# A nanobody against the quinol monooxygenase YgiN

The surface this nanobody covers on YgiN, a quinol monooxygenase from Bacteroidota, includes the end of a helix and the loop that follows it, both rich in acidic side chains. Every structure and outcome described here is computed, not measured.

Target sequence: MKAVKVTYTVAREFAEKNNQNIQAFLEEVKAIGDHGMRYHVFLAEDGKTFTHLSIYNNDASQKRFLALKTFLTFQQQRDENLESEPRIEALNLLHTSHAVFN

Starting nanobody: QVQLVESGGGLVQAGGSLRLSCTASGYISDMIRMAWYRQAPGKERELVAAINNRGKILYADSVKGRFTISRDNTKNTVSLQMDSLKPEDTAVYYCNARKLSPGDPNSYSFWGQGTQVTVSS

Predicted structure:
């Protein structure tokens, strides 16, 4: 089990497009079915700082996600519009209120 | 790998000007943007200006109208013209290049060594 937190800020005029691109790759993930992921995206009060919280049941689930064309499109367009370099933190899952995976 | 070499830093009086330059060399075919960041003592590194491979330019609000980023495609050089300098612009300025990075964006972001800019009052 692997958890990752990514925080970054994009240009304000790109924030809506970034949201649409995130929606697109999550729609592709949902179409997979048993994808082995729990993925949450948060928007800060400034309207342009995004936090992605991801949990993968194994490395294969993460590798499959990172190879999706919709995710690659998101990554390229976000990277062209950054106001800060993404901060990436590997996390240890300590406690949960529910089972994360079955 | 990409190598970034900065030049043009120094000491200048408030209201003065400096021009920073950064040249990229090495394996550069996949670069999608070049940027200038700065870091003052005790502060986090912040974006100053960026230019992508399609010519889109971003500026931090604190430098708009005073700083101009430009790119020489034939030399893979990005420059930052800094006018109307203020003491709060004092920082180490870093050149940054980003390549497309499927799955691991940290392995494809490259930094120069930094150049000191000091603006005295």
């Amino acid at each position: 089990m692997k958890a990752v937190k990514v925080t970054y800020t994009v240009a304000r005029e790109f924030a809506e497009k970034n949201n649409q691109n995130i929606q697109a790759f999550l729609e592709e993930v949902k179409a997979i079915g048993d994808h082995g992921m729990r993925y949450h995206v948060f928007l800060a009060e400034d309207g342009k700082t995004f936090t992605h919280l991801s949990i993968y049941n194994n490395d294969a689930s993460q590798k499959r996600f990172l190879a999706l064309k919709t995710f690659l499109t998101f990554q390229q367009q976000r990277d062209e519009n950054l106001e800060s370099e993404p901060r990436i933190e590997a996390l240890n899952l300590l406690h949960t209120s529910h089972a994360v995976f079955n | 790998q990409v190598q970034l070499v900065e030049s043009g830093g120094g000491l200048v009086q408030a209201g003065g000007s400096l021009r920073l330059s950064c040249t990229a060399s090495g394996y550069i075919s996949d670069m999608i943007r070049m940027a200038w960041y700065r870091q003052a003592p005790g502060k986090e590194r912040e974006l100053v200006a960026a230019i992508n491979n399609r010519g889109k330019i971003l500026y931090a609000d604190s430098v708009k109208g005073r700083f101009t980023i430009s790119r020489d495609n034939t030399k893979n050089t990005v420059s930052l013209q800094m006018d109307s300098l203020k003491p709060e612009d004092t920082a180490v300025y870093y050149c940054n290049a980003r390549k497309l990075s499927p799955g691991d964006p940290n392995s494809y972001s490259f930094w120069g060594q930094g150049t000191q800019v000091t603006v005295s009052s």

Residues are numbered sequentially along each chain, without an antibody numbering scheme. Each variant is built on the running best, initially the starting nanobody, and compared with it.

## R98Y

Replacing the binder's Arg98, in CDR3, with tyrosine has a strongly negative predicted effect. The arginine forms salt bridges with target Asp79 and Glu85 and packs against Asp79 and Leu82. With tyrosine, no reliable pose emerges, plausibly because a neutral ring cannot balance these carboxylates.

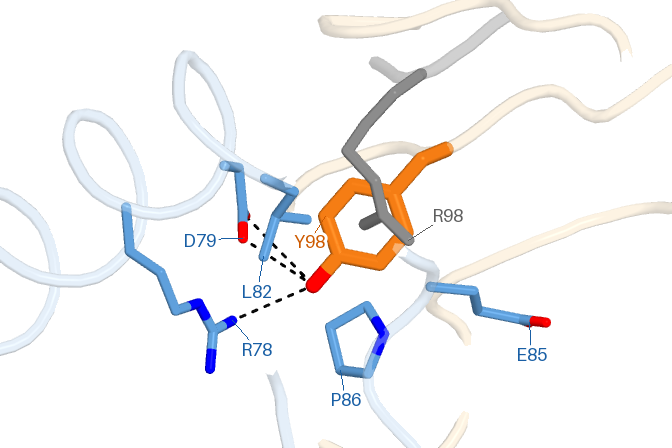
R98Y near target Asp79, Leu82 and Glu85, with the old side chain in gray, the new one in orange and target residues in blue. Dashes in these pictures mark polar contacts in a single prediction; some don't hold up in repeat predictions, and the text doesn't count them.

## R33V

For R33V, in CDR1, the predicted effect is strongly negative. Binder Arg33 lies against target Leu82 and hydrogen-bonds to its backbone. Valine is short and has no side-chain donor, which may explain why the variant cannot be placed with confidence.

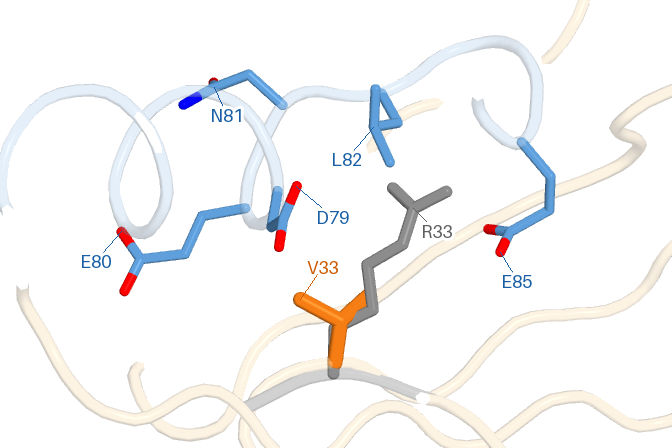
R33V laid onto the earlier design's pose, near target Asp79, Glu80 and Leu82.

## P102F

The CDR3 replacement P102F is predicted to be neutral. Binder Pro102 only grazes target Leu72 and Gln75, whereas phenylalanine packs against Leu72. This hydrophobic contact brings no evident advantage, and proline stays.

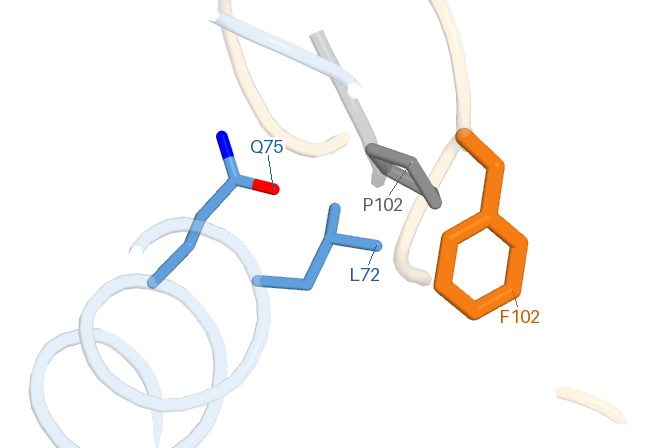
P102F beside target Leu72 and Gln75.

## R33S

Serine in place of binder Arg33 gives a negative predicted effect. Again the model finds no dependable pose. Serine can donate a hydrogen bond but is probably too short to reach the backbone of target Leu82. Together with valine, it suggests a need for arginine's length or charge.

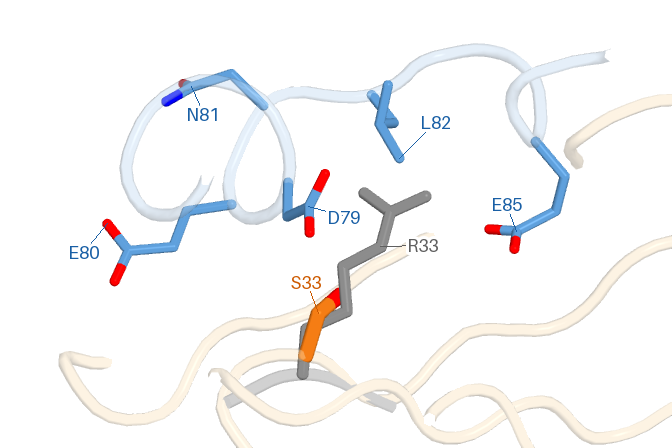
R33S laid onto the earlier design's pose, near target Asp79, Glu80 and Leu82.

## N96K

With N96K, at the base of CDR3, the predicted effect is strongly negative. Binder Asn96 hardly meets target Glu85, and the lysine variant has no convincing pose. So faint a contact does not explain the loss, though a longer side chain might crowd its neighbors.

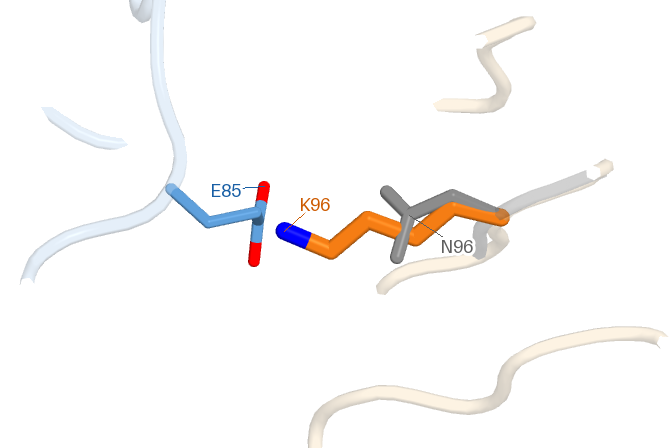
N96K laid onto the earlier design's pose, near target Glu85.

## D104G

The predicted effect of D104G, in CDR3, is positive, and it becomes the running best. Binder Asp104 only brushes target Gln75, while glycine hydrogen-bonds to that residue through its own backbone. Removing a negative charge near an acidic surface may also help.

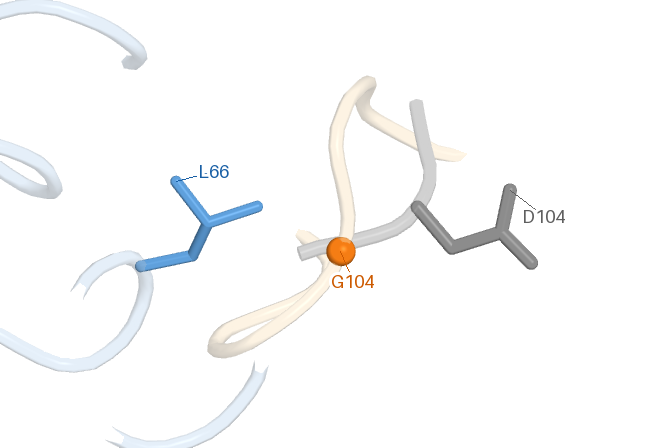
D104G near target Leu66.

## S101R

Arginine in place of Ser101, in the binder's CDR3, has a positive predicted effect and is carried forward. Both residues make only marginal contact with target Gln75, so direct contacts do not account for the gain. Longer-range attraction to the acidic patch is one possibility.

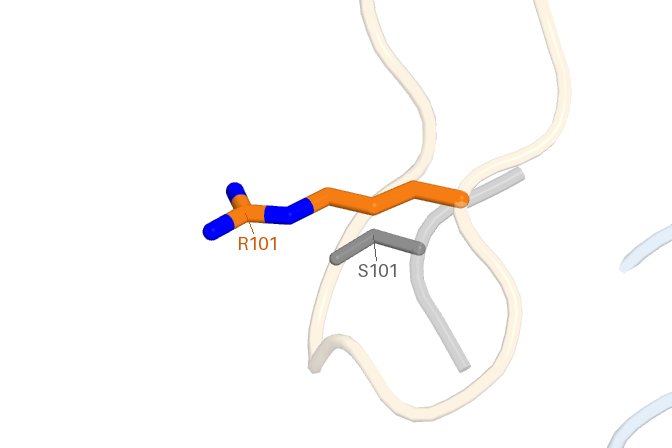
S101R, with no target residue close enough to be drawn.

## N96K + S107Y

Combining N96K with S107Y, both in CDR3, has a strongly negative predicted effect. In the running best, binder Asn96 skims target Glu85 and binder Ser107 hydrogen-bonds to target Asp79; the variant has no reliable pose. Since N96K fared similarly alone, tyrosine cannot be judged from this pair.

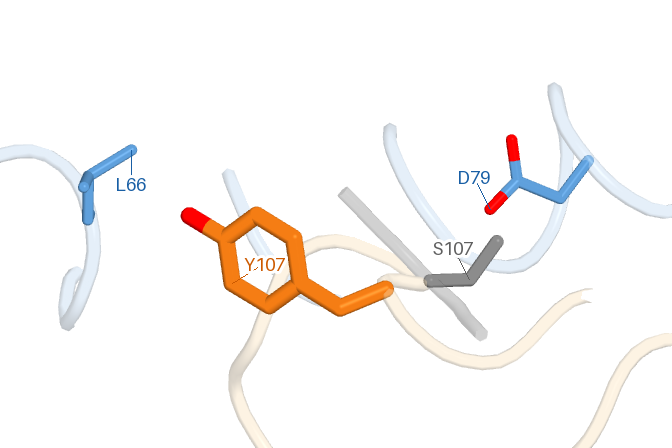
S107Y in the paired variant, laid onto the earlier design's pose near target Leu66 and Asp79.

## G104R

For G104R the predicted effect is positive, making this the running best. Binder Arg104 keeps the backbone hydrogen bond to target Gln75. Nearby, target Asp79 gains packing from binder Leu100 and a salt bridge with binder Arg98, which the glycine design lacks. Improvement from aspartate to glycine to arginine is consistent with a preference for positive charge here.

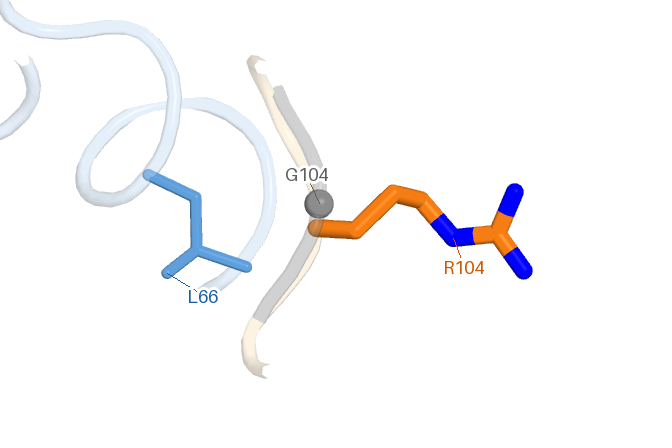
G104R near target Leu66.

## L100F

Exchanging Leu100 for phenylalanine in the binder's CDR3 produces a strongly negative predicted effect. Leucine rests on target Gln75, Gln76 and Asp79. The ring reaches Leu72 but leaves Asp79, which also loses its salt bridge with binder Arg98. The bulkier side chain may unsettle the loop's fit along the helix.

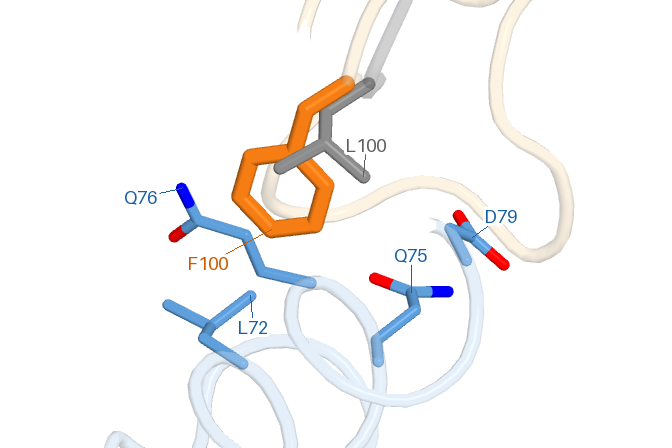
L100F among target Leu72, Gln75, Gln76 and Asp79.

## K99E

The CDR3 charge reversal K99E is strongly negative in the prediction. Neither side chain makes a lasting contact with the target, yet target Asp79 loses its salt bridge with binder Arg98 and its packing with binder Leu100. The cause is presumably indirect, through electrostatic repulsion or altered loop shape.

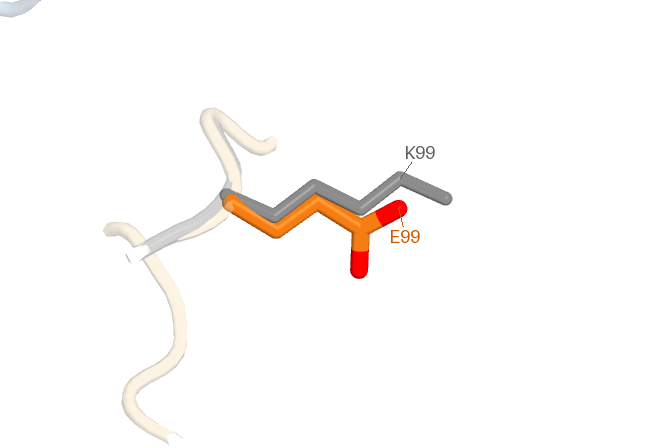
K99E, with no target residue close enough to be drawn.

## N52T + P105Y

Together, N52T in CDR2 and P105Y in CDR3 have a positive predicted effect, and both join the running best. Binder Thr52 packs against target Glu80, which asparagine scarcely reaches. Where binder Pro105 rests only on target Leu66, tyrosine settles among Val4, Val6, Tyr56, Gln62, Leu66 and Ile88. It hydrogen-bonds to Tyr56 and Gln62 and, through its backbone, to Gln75 and Arg78.

Elsewhere, binder Tyr37 gains a hydrogen bond to the target Glu83 backbone and binder Lys56 to target Asn81, while target Asp79 loses the Arg98 salt bridge and Leu100 packing. A ring with a polar tip seems well suited to this partly hydrophobic pocket, but neither replacement is tested alone, so the credit belongs to the pair.

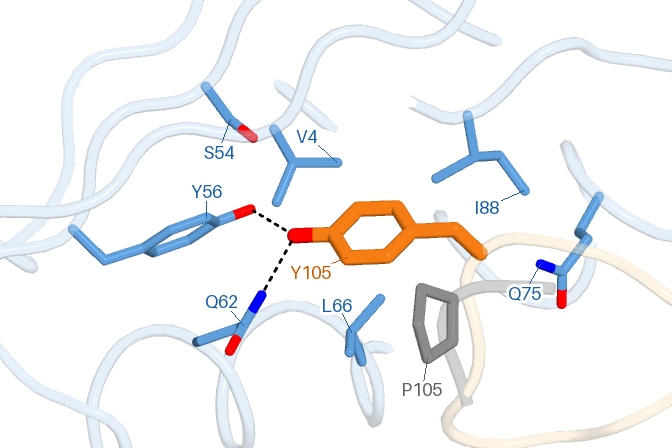
P105Y among target Val4, Tyr56, Gln62, Leu66 and Ile88.

## S109N

At the end of CDR3, S109N has a negative predicted effect. Asparagine preserves serine's hydrogen bond to target Glu85, and binder Arg98 and Leu100 recover their contacts with target Asp79. However, binder Tyr37 loses its bond to target Glu83, and binder Tyr105 its packing with target Val6 and backbone bond to Arg78. The larger side chain may shift the interface.

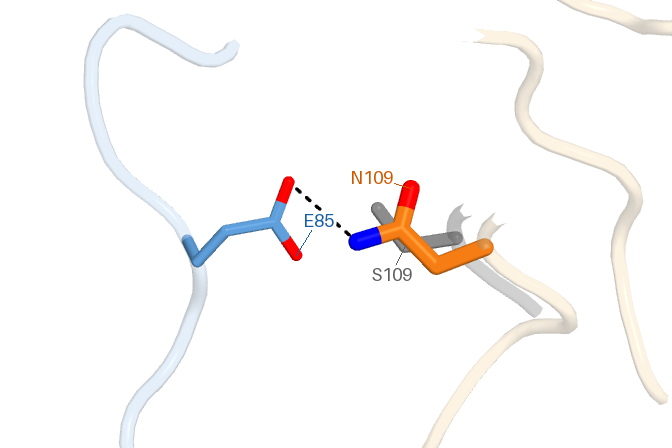
S109N beside target Glu85.

## I32Y

The predicted effect of I32Y, in CDR1, is negative. Binder Ile32 packs against target Asp79; tyrosine adds a hydrogen bond there and packing with Glu80. Binder Arg33 and Arg98 gain bonds to Asp79, and binder Leu100 meets target Gln75. But binder Tyr37 loses its bond to target Glu83, and binder Tyr105 loses contacts with target Gln62 and Arg78. Local gains apparently fail to offset these distant losses.

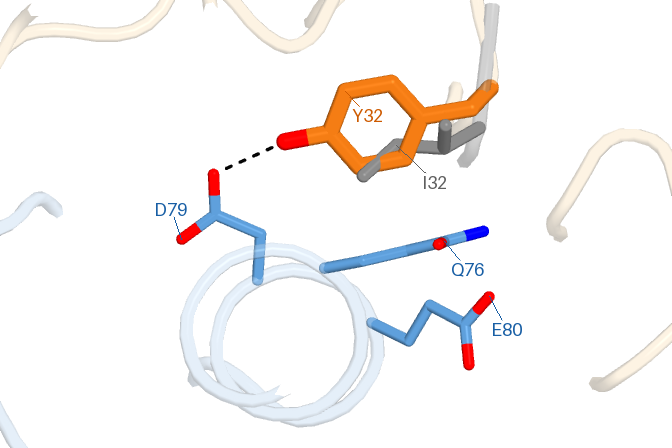
I32Y near target Gln76, Asp79 and Glu80.

## N106M

Methionine in place of Asn106, in the binder's CDR3, is predicted to be neutral and is not kept. Either side chain packs against target Pro86 and Ile88. Any hydrophobic benefit may be canceled as binder Tyr105 loses its packing with target Val6 and backbone bond to Arg78.

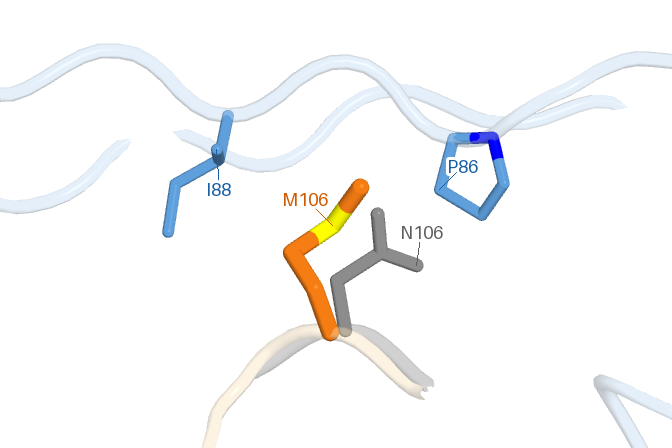
N106M against target Pro86 and Ile88.

## G103R

For G103R, in CDR3, the predicted effect is neutral, so glycine remains. Binder Gly103 grazes target Leu66 and Leu72, and arginine grazes Leu66 and Ala67, while binder Tyr105 stops packing against target Gln62. Added positive charge evidently does not help at every position.

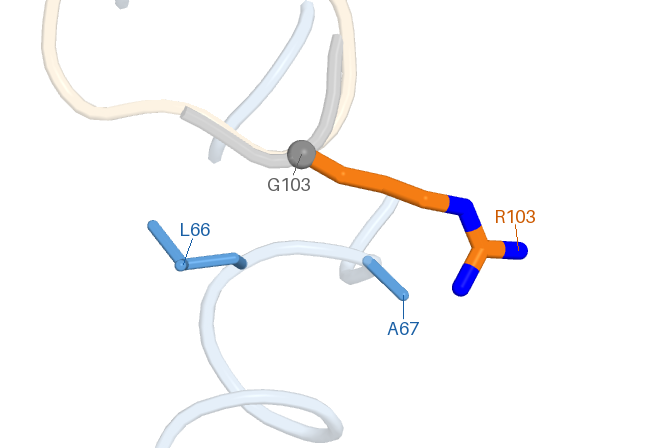
G103R near target Leu66 and Ala67.

## R54T + N106T

Pairing R54T in CDR2 with N106T in CDR3 gives a neutral predicted effect, and neither is adopted. Binder Thr54 gives up arginine's salt bridge with target Glu80, while binder Thr106 keeps the packing with target Pro86 and Ile88. Packing is also lost between binder Arg98 and target Asp79, and between binder Tyr105 and target Gln62. The salt bridge may be dispensable, although the replacements could offset each other.

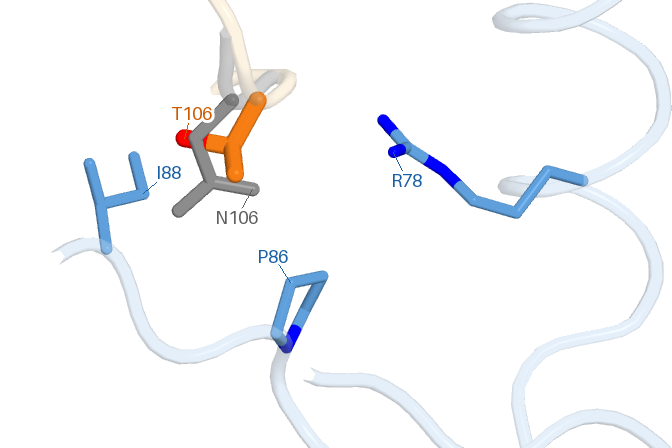
N106T near target Arg78, Pro86 and Ile88.

## What YgiN wants from a binder

The best design carries N52T + S101R + D104R + P105Y. It is predicted to be far better than the start, with a confidently modelled interface.

Final nanobody: QVQLVESGGGLVQAGGSLRLSCTASGYISDMIRMAWYRQAPGKERELVAAITNRGKILYADSVKGRFTISRDNTKNTVSLQMDSLKPEDTAVYYCNARKLRPGRYNSYSFWGQGTQVTVSS

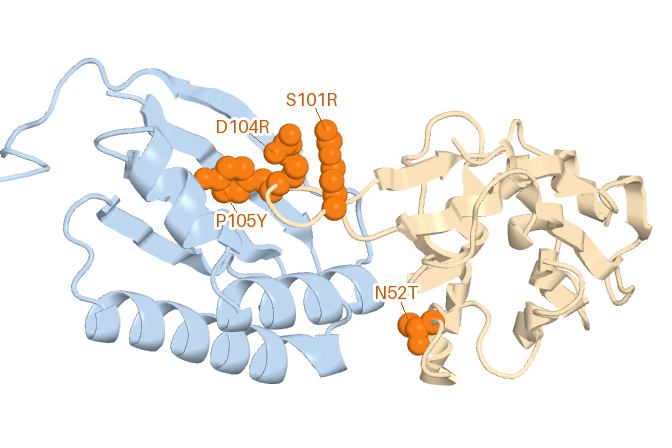
The final complex, with the target in pale blue, the binder in pale orange and side chains that differ from the start as orange spheres.

The predictions favor long, basic side chains at binder positions 33 and 98, facing the target's acidic stretch from Asp79 to Glu85. Arginine also suits binder positions 101 and 104, without forming salt bridges there. Tyrosine at 105, favored together with threonine at 52, fills the pocket lined by target Val4, Tyr56, Gln62 and Leu66. Around these, the models prefer compact residues in the binder: aliphatic Ile32 and Leu100 against the helix, and Ser109 bonding to target Glu85.

Binder positions 102, 103 and 106 appear more tolerant. The predictions argue against acidic residues at binder positions 99 and 104, lysine at 96, the aromatic replacements tried at 32, 98 and 100, and short side chains at 33.